The target is a heavy-metal-associated domain protein from Rubinisphaera.

Target sequence: MDMRFIVLGTLVCFIGCTESTSPQPSTTETSSPAISATPVKYEAGQTLTVNVPEMHCPFACYPRVKQTITDQPGVESVELVEQESEDAINDPRIIVKLNGEFDSTSAIDALSKVGFKESQVVSTK

Starting minibinder: PDLVRYLIDRIRRLIDEAEREFADDDSAQRQLDDMKDYFQRLVEEIERSGDDDDEEAQRKLRKFYRSFRRWYQKVRRKRRRRG

Every structure and outcome here comes from comparing predicted complexes, and none has been measured.

## Variant 1: positions 66, 67 and 70

Arg66→Tyr + Ser67→Ala + Arg70→Lys, all in the binder's third helix, is predicted to be strongly deleterious. In the parent sequence, both arginines form salt bridges with Asp87, on a target loop. Tyr66 only grazes that aspartate, and Lys70, though still positive, keeps just the packing against target Ala88. Ala67 rests on target Phe59 as the serine did. Leaving Asp87 without its charged partners is a plausible cause, but the blame cannot be divided among simultaneous swaps. The starting design remains the parent sequence.

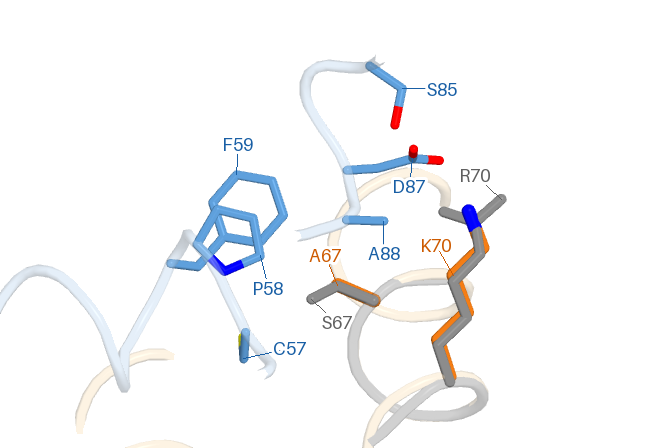
Ser67→Ala and Arg70→Lys near target Phe59, Asp87 and Ala88, with old side chains in gray, new ones in orange and target residues in blue. In every panel, a dashed line is a polar contact in that particular model; the discussion ignores those that don't recur across predictions.

## Variant 2: position 38

With Tyr38→Arg, predicted affinity falls sharply, and the swap is dropped. Tyr38, in the second helix, lies against target Phe59, a loop residue that the binder's third helix also touches. The variant cannot be placed on the target with confidence, so there are no new contacts to read. Presumably a flexible, charged side chain is a poor substitute for an aromatic ring in the wall around this phenylalanine.

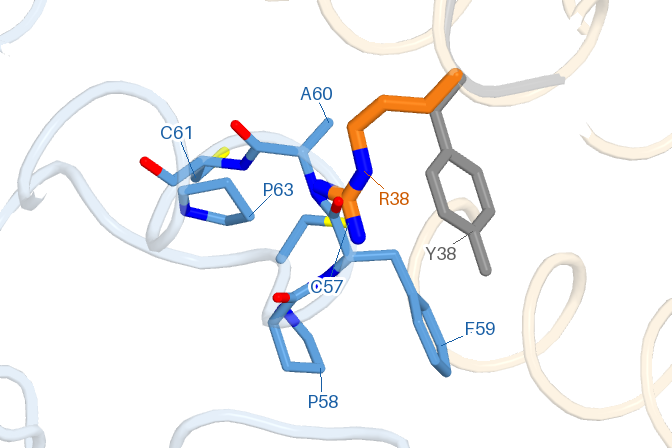
Tyr38→Arg near target Pro58, Phe59 and Ala60, with the variant laid onto the earlier design's pose.

## Variant 3: position 63

Lys63→Arg is computed to be highly unfavorable and is not kept. In the third helix, Lys63 packs against target Phe59 and Glu86 and forms a salt bridge with the glutamate. Arginine does all the same things, so the contacts do not explain the result. Its broad, flat guanidinium group may fit less comfortably than lysine's small amine. Preserving charge is evidently no guarantee of preserving a predicted interface.

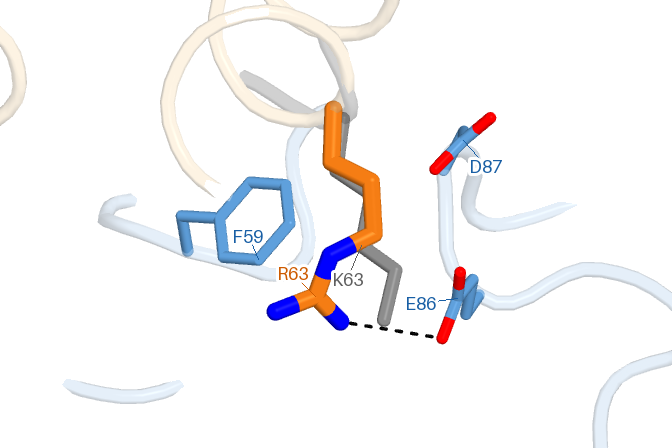
Lys63→Arg beside target Phe59, Glu86 and Asp87.

## Variant 4: position 3

Leu3→Met is predicted to be neutral. The position lies near the start of the binder's first helix, and neither side chain makes lasting contact with the target. Exchanging similarly sized hydrophobic residues away from the interface would be expected to matter little. The parent sequence keeps its leucine.

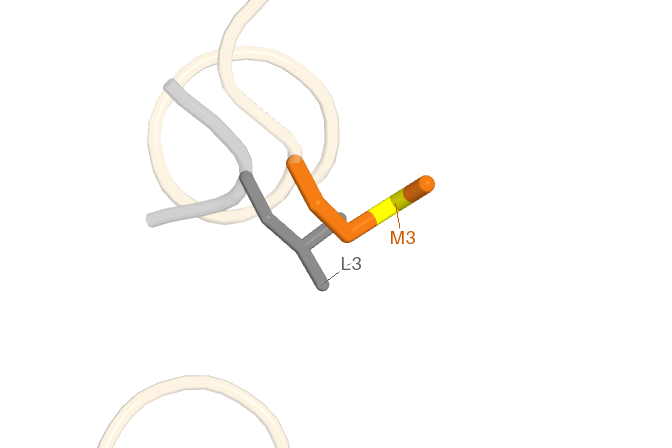
Leu3→Met, with no target residue close enough to be drawn.

## Variant 5: positions 66, 70 and 82

The variant Arg66→Leu + Arg70→Leu + Arg82→His is expected to be a much weaker binder. Leu66 still touches target Asp87 but cannot pair with its charge, and Leu70 hardly reaches either Asp87 or Ala88. Position 82, at the end of the third helix, stays clear of the target before and after.

Nearby contacts shift too. Binder Ser67 gains a hydrogen bond to the Asp87 backbone and binder Gln31 touches target Cys61, while binder Lys63 stops packing against target Glu86. As in variant 1, both salt bridges to Asp87 disappear, which strengthens the suspicion that this aspartate needs a positive partner. Neither arginine has been changed alone, however. All three swaps are discarded.

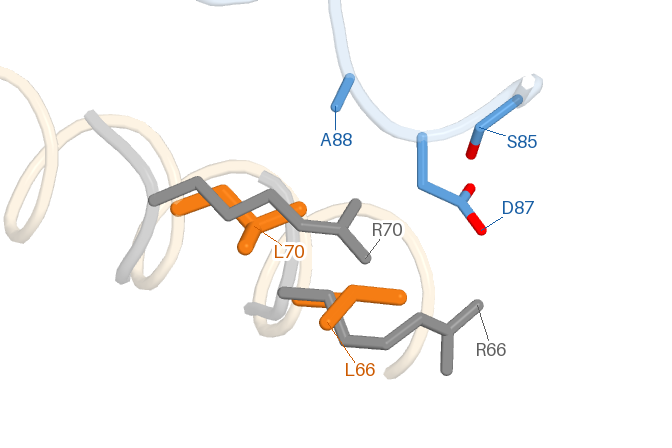
Arg66→Leu and Arg70→Leu near target Ser85, Asp87 and Ala88.

## Variant 6: position 67

On its own, Ser67→Ala is predicted to be beneficial, and it enters the parent sequence. The serine packed against target Phe59 without making a hydrogen bond to the target. Alanine keeps that packing and also touches target Asp87. A methyl group probably suits the aromatic neighbor better than a hydroxyl does, and alanine is the better helix former as well.

This swap was also part of variant 1, so the loss there most likely came from the arginine replacements. A useful change can be hidden by the changes that accompany it.

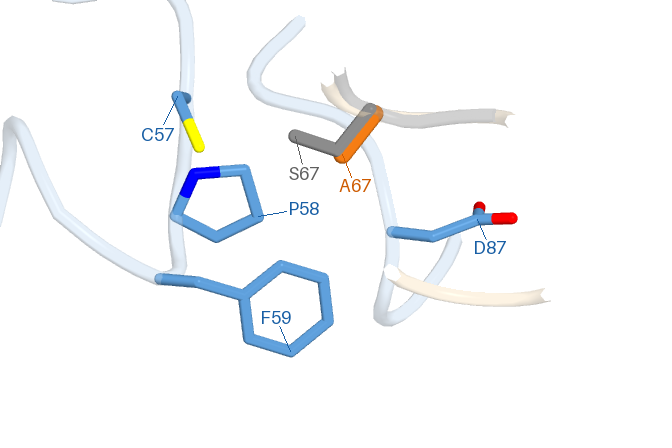
Ser67→Ala beside target Pro58, Phe59 and Asp87.

## Variant 7: position 30

Predicted affinity rises with Arg30→Leu, which joins Ala67 in the parent sequence. From the second helix, Arg30 made a hydrogen bond to the backbone of target Lys113 and lay across Val114 and Gly115, where a target helix ends. Leucine gives up the hydrogen bond and retains the packing.

The likely reading is that this patch rewards nonpolar coverage more than an exposed hydrogen bond, which has to compete with water. Leucine also has less flexibility to lose on binding, and it removes a positive charge from the vicinity of the target's lysine.

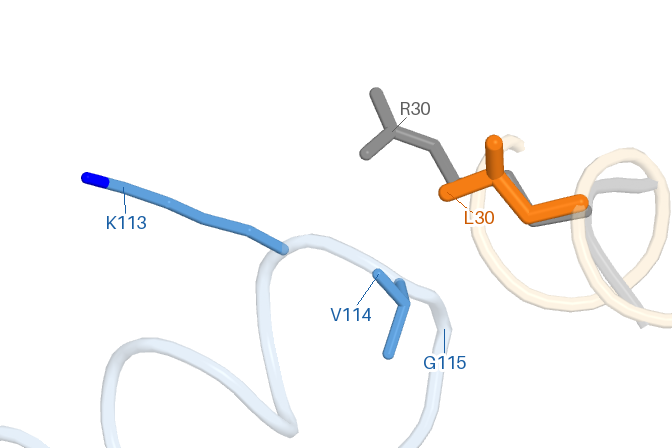
Arg30→Leu beside target Lys113, Val114 and Gly115.

## Variant 8: position 31

Gln31→Phe is predicted to be severely deleterious and is left behind. This second-helix glutamine makes hydrogen bonds to the backbone of target Glu54 and Gly115, bridging two loops, and packs against target Phe116. No reliable complex emerges for the variant. A phenyl ring cannot make those hydrogen bonds and may be too bulky for the space. Although it is next door to Leu30, this position seems to need quite different chemistry.

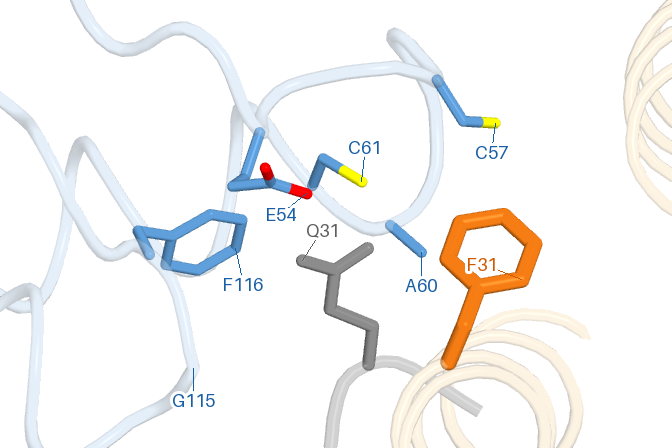
Gln31→Phe among target Glu54, Cys61, Gly115 and Phe116.

## Variant 9: positions 27, 34 and 63

Ser27→Lys + Asp34→Glu + Lys63→Arg is computed to be very unfavorable, so the parent sequence stands. Several of its contacts look attractive. In the second helix, where Ser27 simply rested on target Gly115, Lys27 forms a hydrogen bond to that residue's backbone and a salt bridge with target Glu54. Glu34 keeps the aspartate's salt bridge with target Arg64 and also touches Ala60. Arg63 keeps its packing but trades the salt bridge with target Glu86 for a backbone hydrogen bond, while binder Arg59 and Arg66 pair with that glutamate instead.

Against this, binder Leu30 lifts off target Val114 and Gly115, and binder Gln31 loses its hydrogen bond to Gly115. The longer side chains may displace the second helix from its seat. Since Lys63→Arg was already deleterious alone, though, the other two swaps cannot be judged individually.

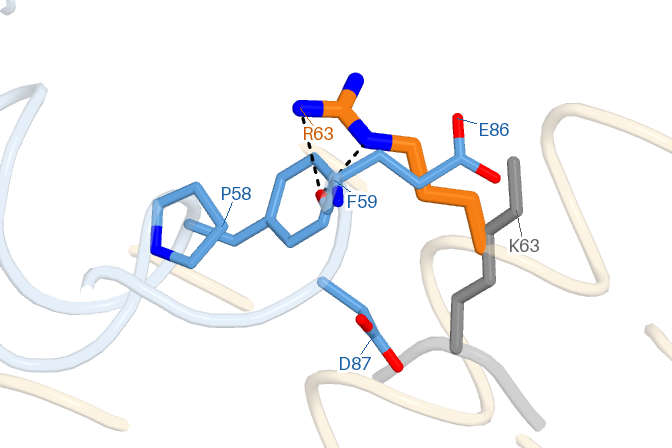
Lys63→Arg near target Pro58, Phe59, Glu86 and Asp87.

## Variant 10: position 67

Ala67→Met makes for a far weaker predicted binder, and alanine stays. Methionine retains the contacts with target Phe59 and Asp87 and extends to Cys57 and Pro58, while binder Lys74 picks up a hydrogen bond to the backbone of target Ile89. The added contacts do not account for a loss. With alanine ahead of both serine and methionine, the simplest inference is that the site favors something small and nonpolar, which lets the helix sit close to the target loop.

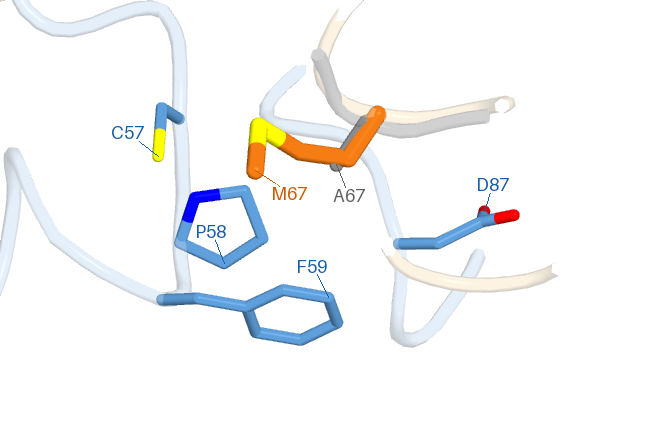
Ala67→Met among target Cys57, Pro58, Phe59 and Asp87.

## Variant 11: position 74

Predicted affinity falls with Lys74→Tyr, though less steeply than in the earlier losses, and the swap is not retained. Both side chains pack against target His56 from the third helix. With tyrosine present, however, binder Trp71 loses its own contact with that histidine, and new packing of binder Lys63 and Arg66 against target Asp87 does not appear to compensate. The rigid ring may compete with the tryptophan for His56, whereas a pliable lysine can share it.

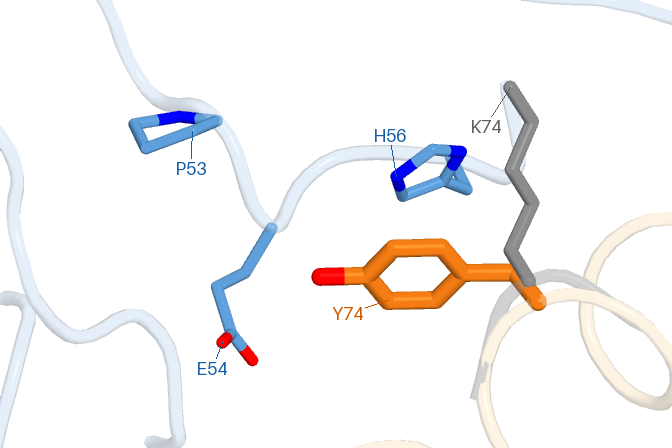
Lys74→Tyr beside target Pro53, Glu54 and His56.

## Variant 12: position 44

Glu44→Arg leaves predicted affinity essentially unchanged. The position is in the second helix but beyond the stretch that meets the target, and neither residue engages it consistently. Even a charge reversal makes little difference here, which suggests that placement matters more than the binder's net charge. Glu44 is retained.

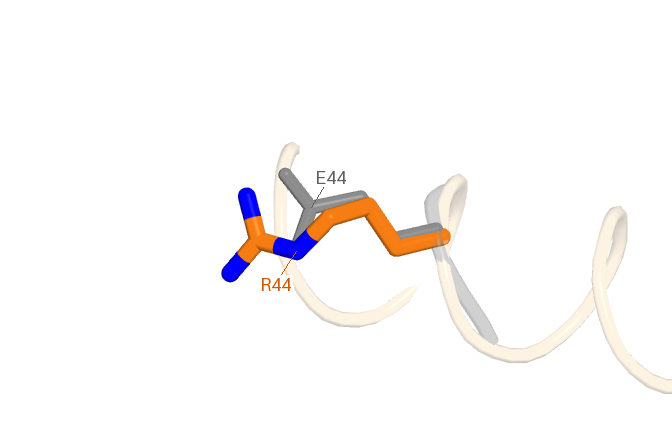
Glu44→Arg, with no target residue near enough to be shown.

## Variant 13: position 31

Gln31→Glu is predicted to be strongly deleterious and is set aside. As with phenylalanine, the complex can no longer be modelled confidently. Glutamate has nearly the shape of glutamine, but it cannot donate hydrogen bonds to backbone carbonyls, and it would bring a negative charge close to target Glu54. Bulk therefore cannot explain both results. What both replacements lack is the amide, which is probably what lets Gln31 engage the target backbone.

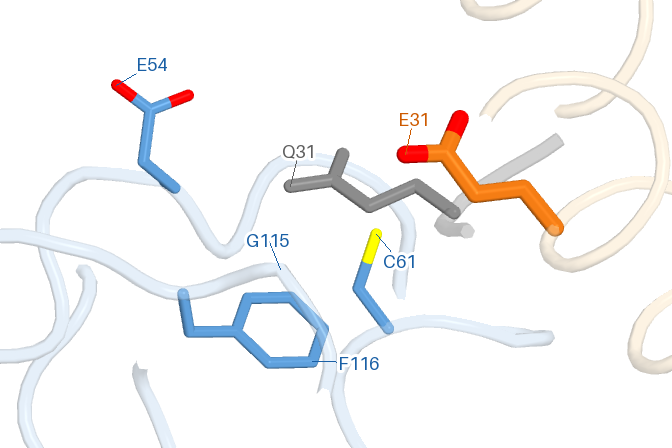
Gln31→Glu near target Glu54, Gly115 and Phe116.

## Variant 14: positions 35, 65 and 78

Met35→His + Tyr65→Leu + Lys78→Arg is expected to give a stronger binder, and all three swaps pass into the parent sequence. His35, in the second helix, packs against target Cys57 and Ala60 as methionine did. In the third helix, Arg78 preserves the lysine's salt bridge with target Glu54, and position 65 remains off the interface.

The new contacts arise elsewhere. Binder Asp34 now touches target Ala60, and binder Arg70 makes hydrogen bonds to the backbone of target His56 and Ile89. The helices may be settling into a better fit, but no single swap can be credited.

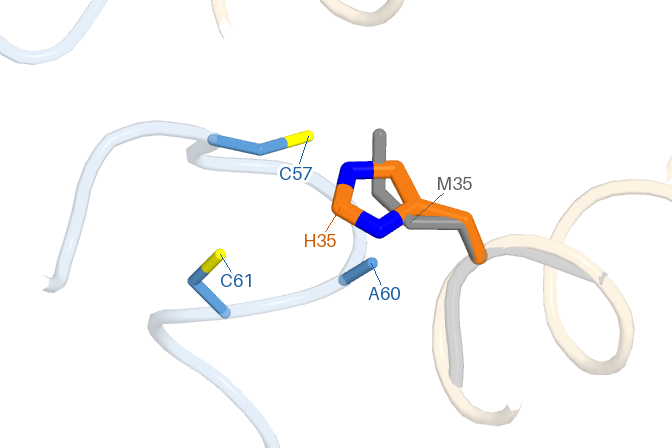
Met35→His beside target Cys57, Ala60 and Cys61.

## Variant 15: positions 27, 67 and 78

With Ser27→Val + Ala67→Gly + Arg78→Ser, predicted affinity drops steeply, and none of the swaps is adopted. In the current parent sequence, Ser27 makes a hydrogen bond to the backbone of target Gly115, Ala67 rests on target Phe59, and Arg78 pairs with target Glu54.

The variant has no dependable placement on the target, and each swap could contribute. Valine lacks the hydroxyl, glycine removes the methyl group and tends to loosen a helix, and serine is too short and uncharged to replace a salt bridge.

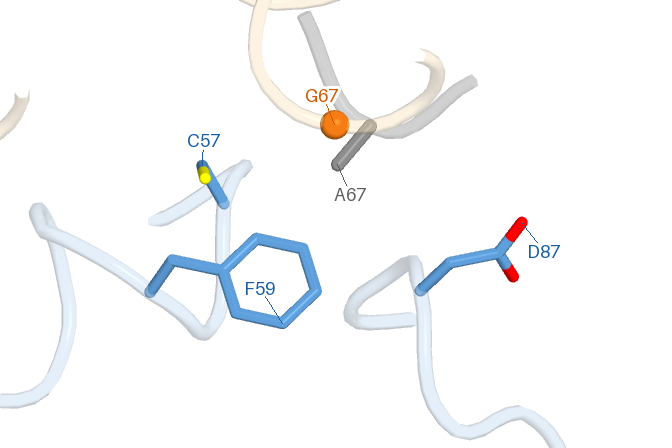
Ala67→Gly near target Cys57, Phe59 and Asp87.

## Variant 16: position 64

Phe64→Val is computed to be neutral, so the parent sequence keeps its phenylalanine. The smaller valine still packs against target Phe59 from the third helix. Binder Ala67 regains contact with target Asp87 and binder Phe68 touches target Cys57, while binder Arg70 loses its backbone hydrogen bonds to target His56 and Ile89. These changes may roughly cancel. An aromatic ring appears dispensable here, at least when another hydrophobic side chain takes its place.

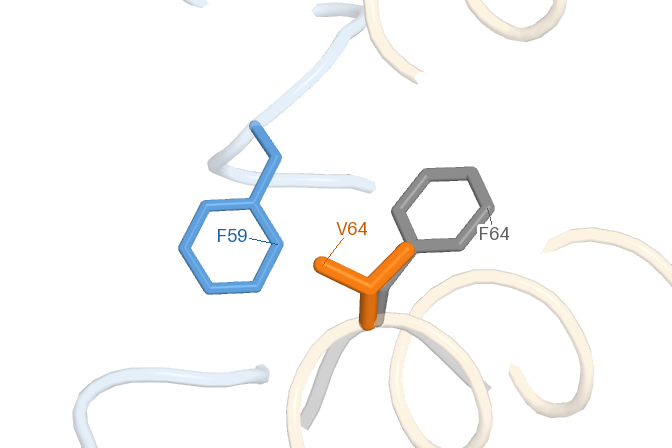
Phe64→Val beside target Phe59.

## What this target wants

The best design is variant 14, which carries Arg30→Leu + Met35→His + Tyr65→Leu + Ser67→Ala + Lys78→Arg. Its interface is modelled with confidence, and it is predicted to bind far better than the starting design.

Final sequence: PDLVRYLIDRIRRLIDEAEREFADDDSAQLQLDDHKDYFQRLVEEIERSGDDDDEEAQRKLRKFLRAFRRWYQKVRRRRRRRG

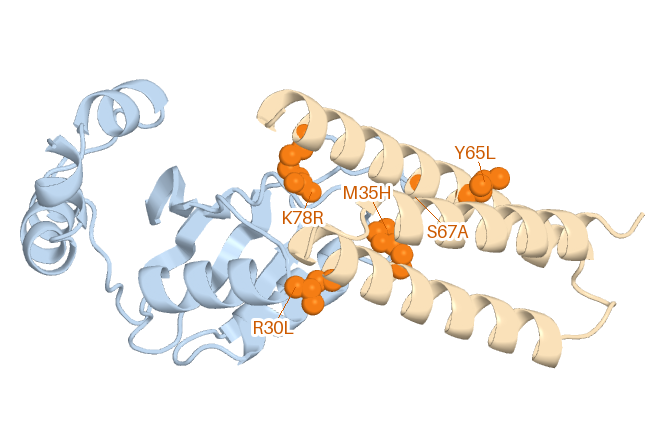
The whole final complex, with the target in pale blue, the binder in pale orange and the side chains that differ from the start as orange spheres.

The predictions favor a close-fitting, largely nonpolar enclosure for target Phe59, built from the binder's second and third helices. It consists of an aromatic residue at 38, lysine at 63, a hydrophobic residue at 64, where valine does about as well as phenylalanine, and a small alanine at 67. Along the second helix, they favor leucine at 30 over target Val114 and Gly115, and a glutamine amide at 31 to bond with the target backbone. Binder Ser27 also bonds to target Gly115, His35 covers target Cys57 and Ala60, and Asp34 pairs with target Arg64, although none of these three was varied alone.

The third helix meets the target's acidic loops with positive side chains: binder Lys63 with Glu86, Arg66 with Asp87, Arg78 with Glu54 and, in the final model, Arg82 with Glu118. Binder Arg70 bonds to the target backbone, while Trp71 and a flexible Lys74 share target His56.

The predictions argue against arginine at 38 or 63, losing the amide at 31, a long side chain at 67, tyrosine at 74, and replacing the arginines at 66 and 70 together. The swaps at 3 and 44, away from the target, make little difference. Throughout, a good fit appears to matter more than added contacts.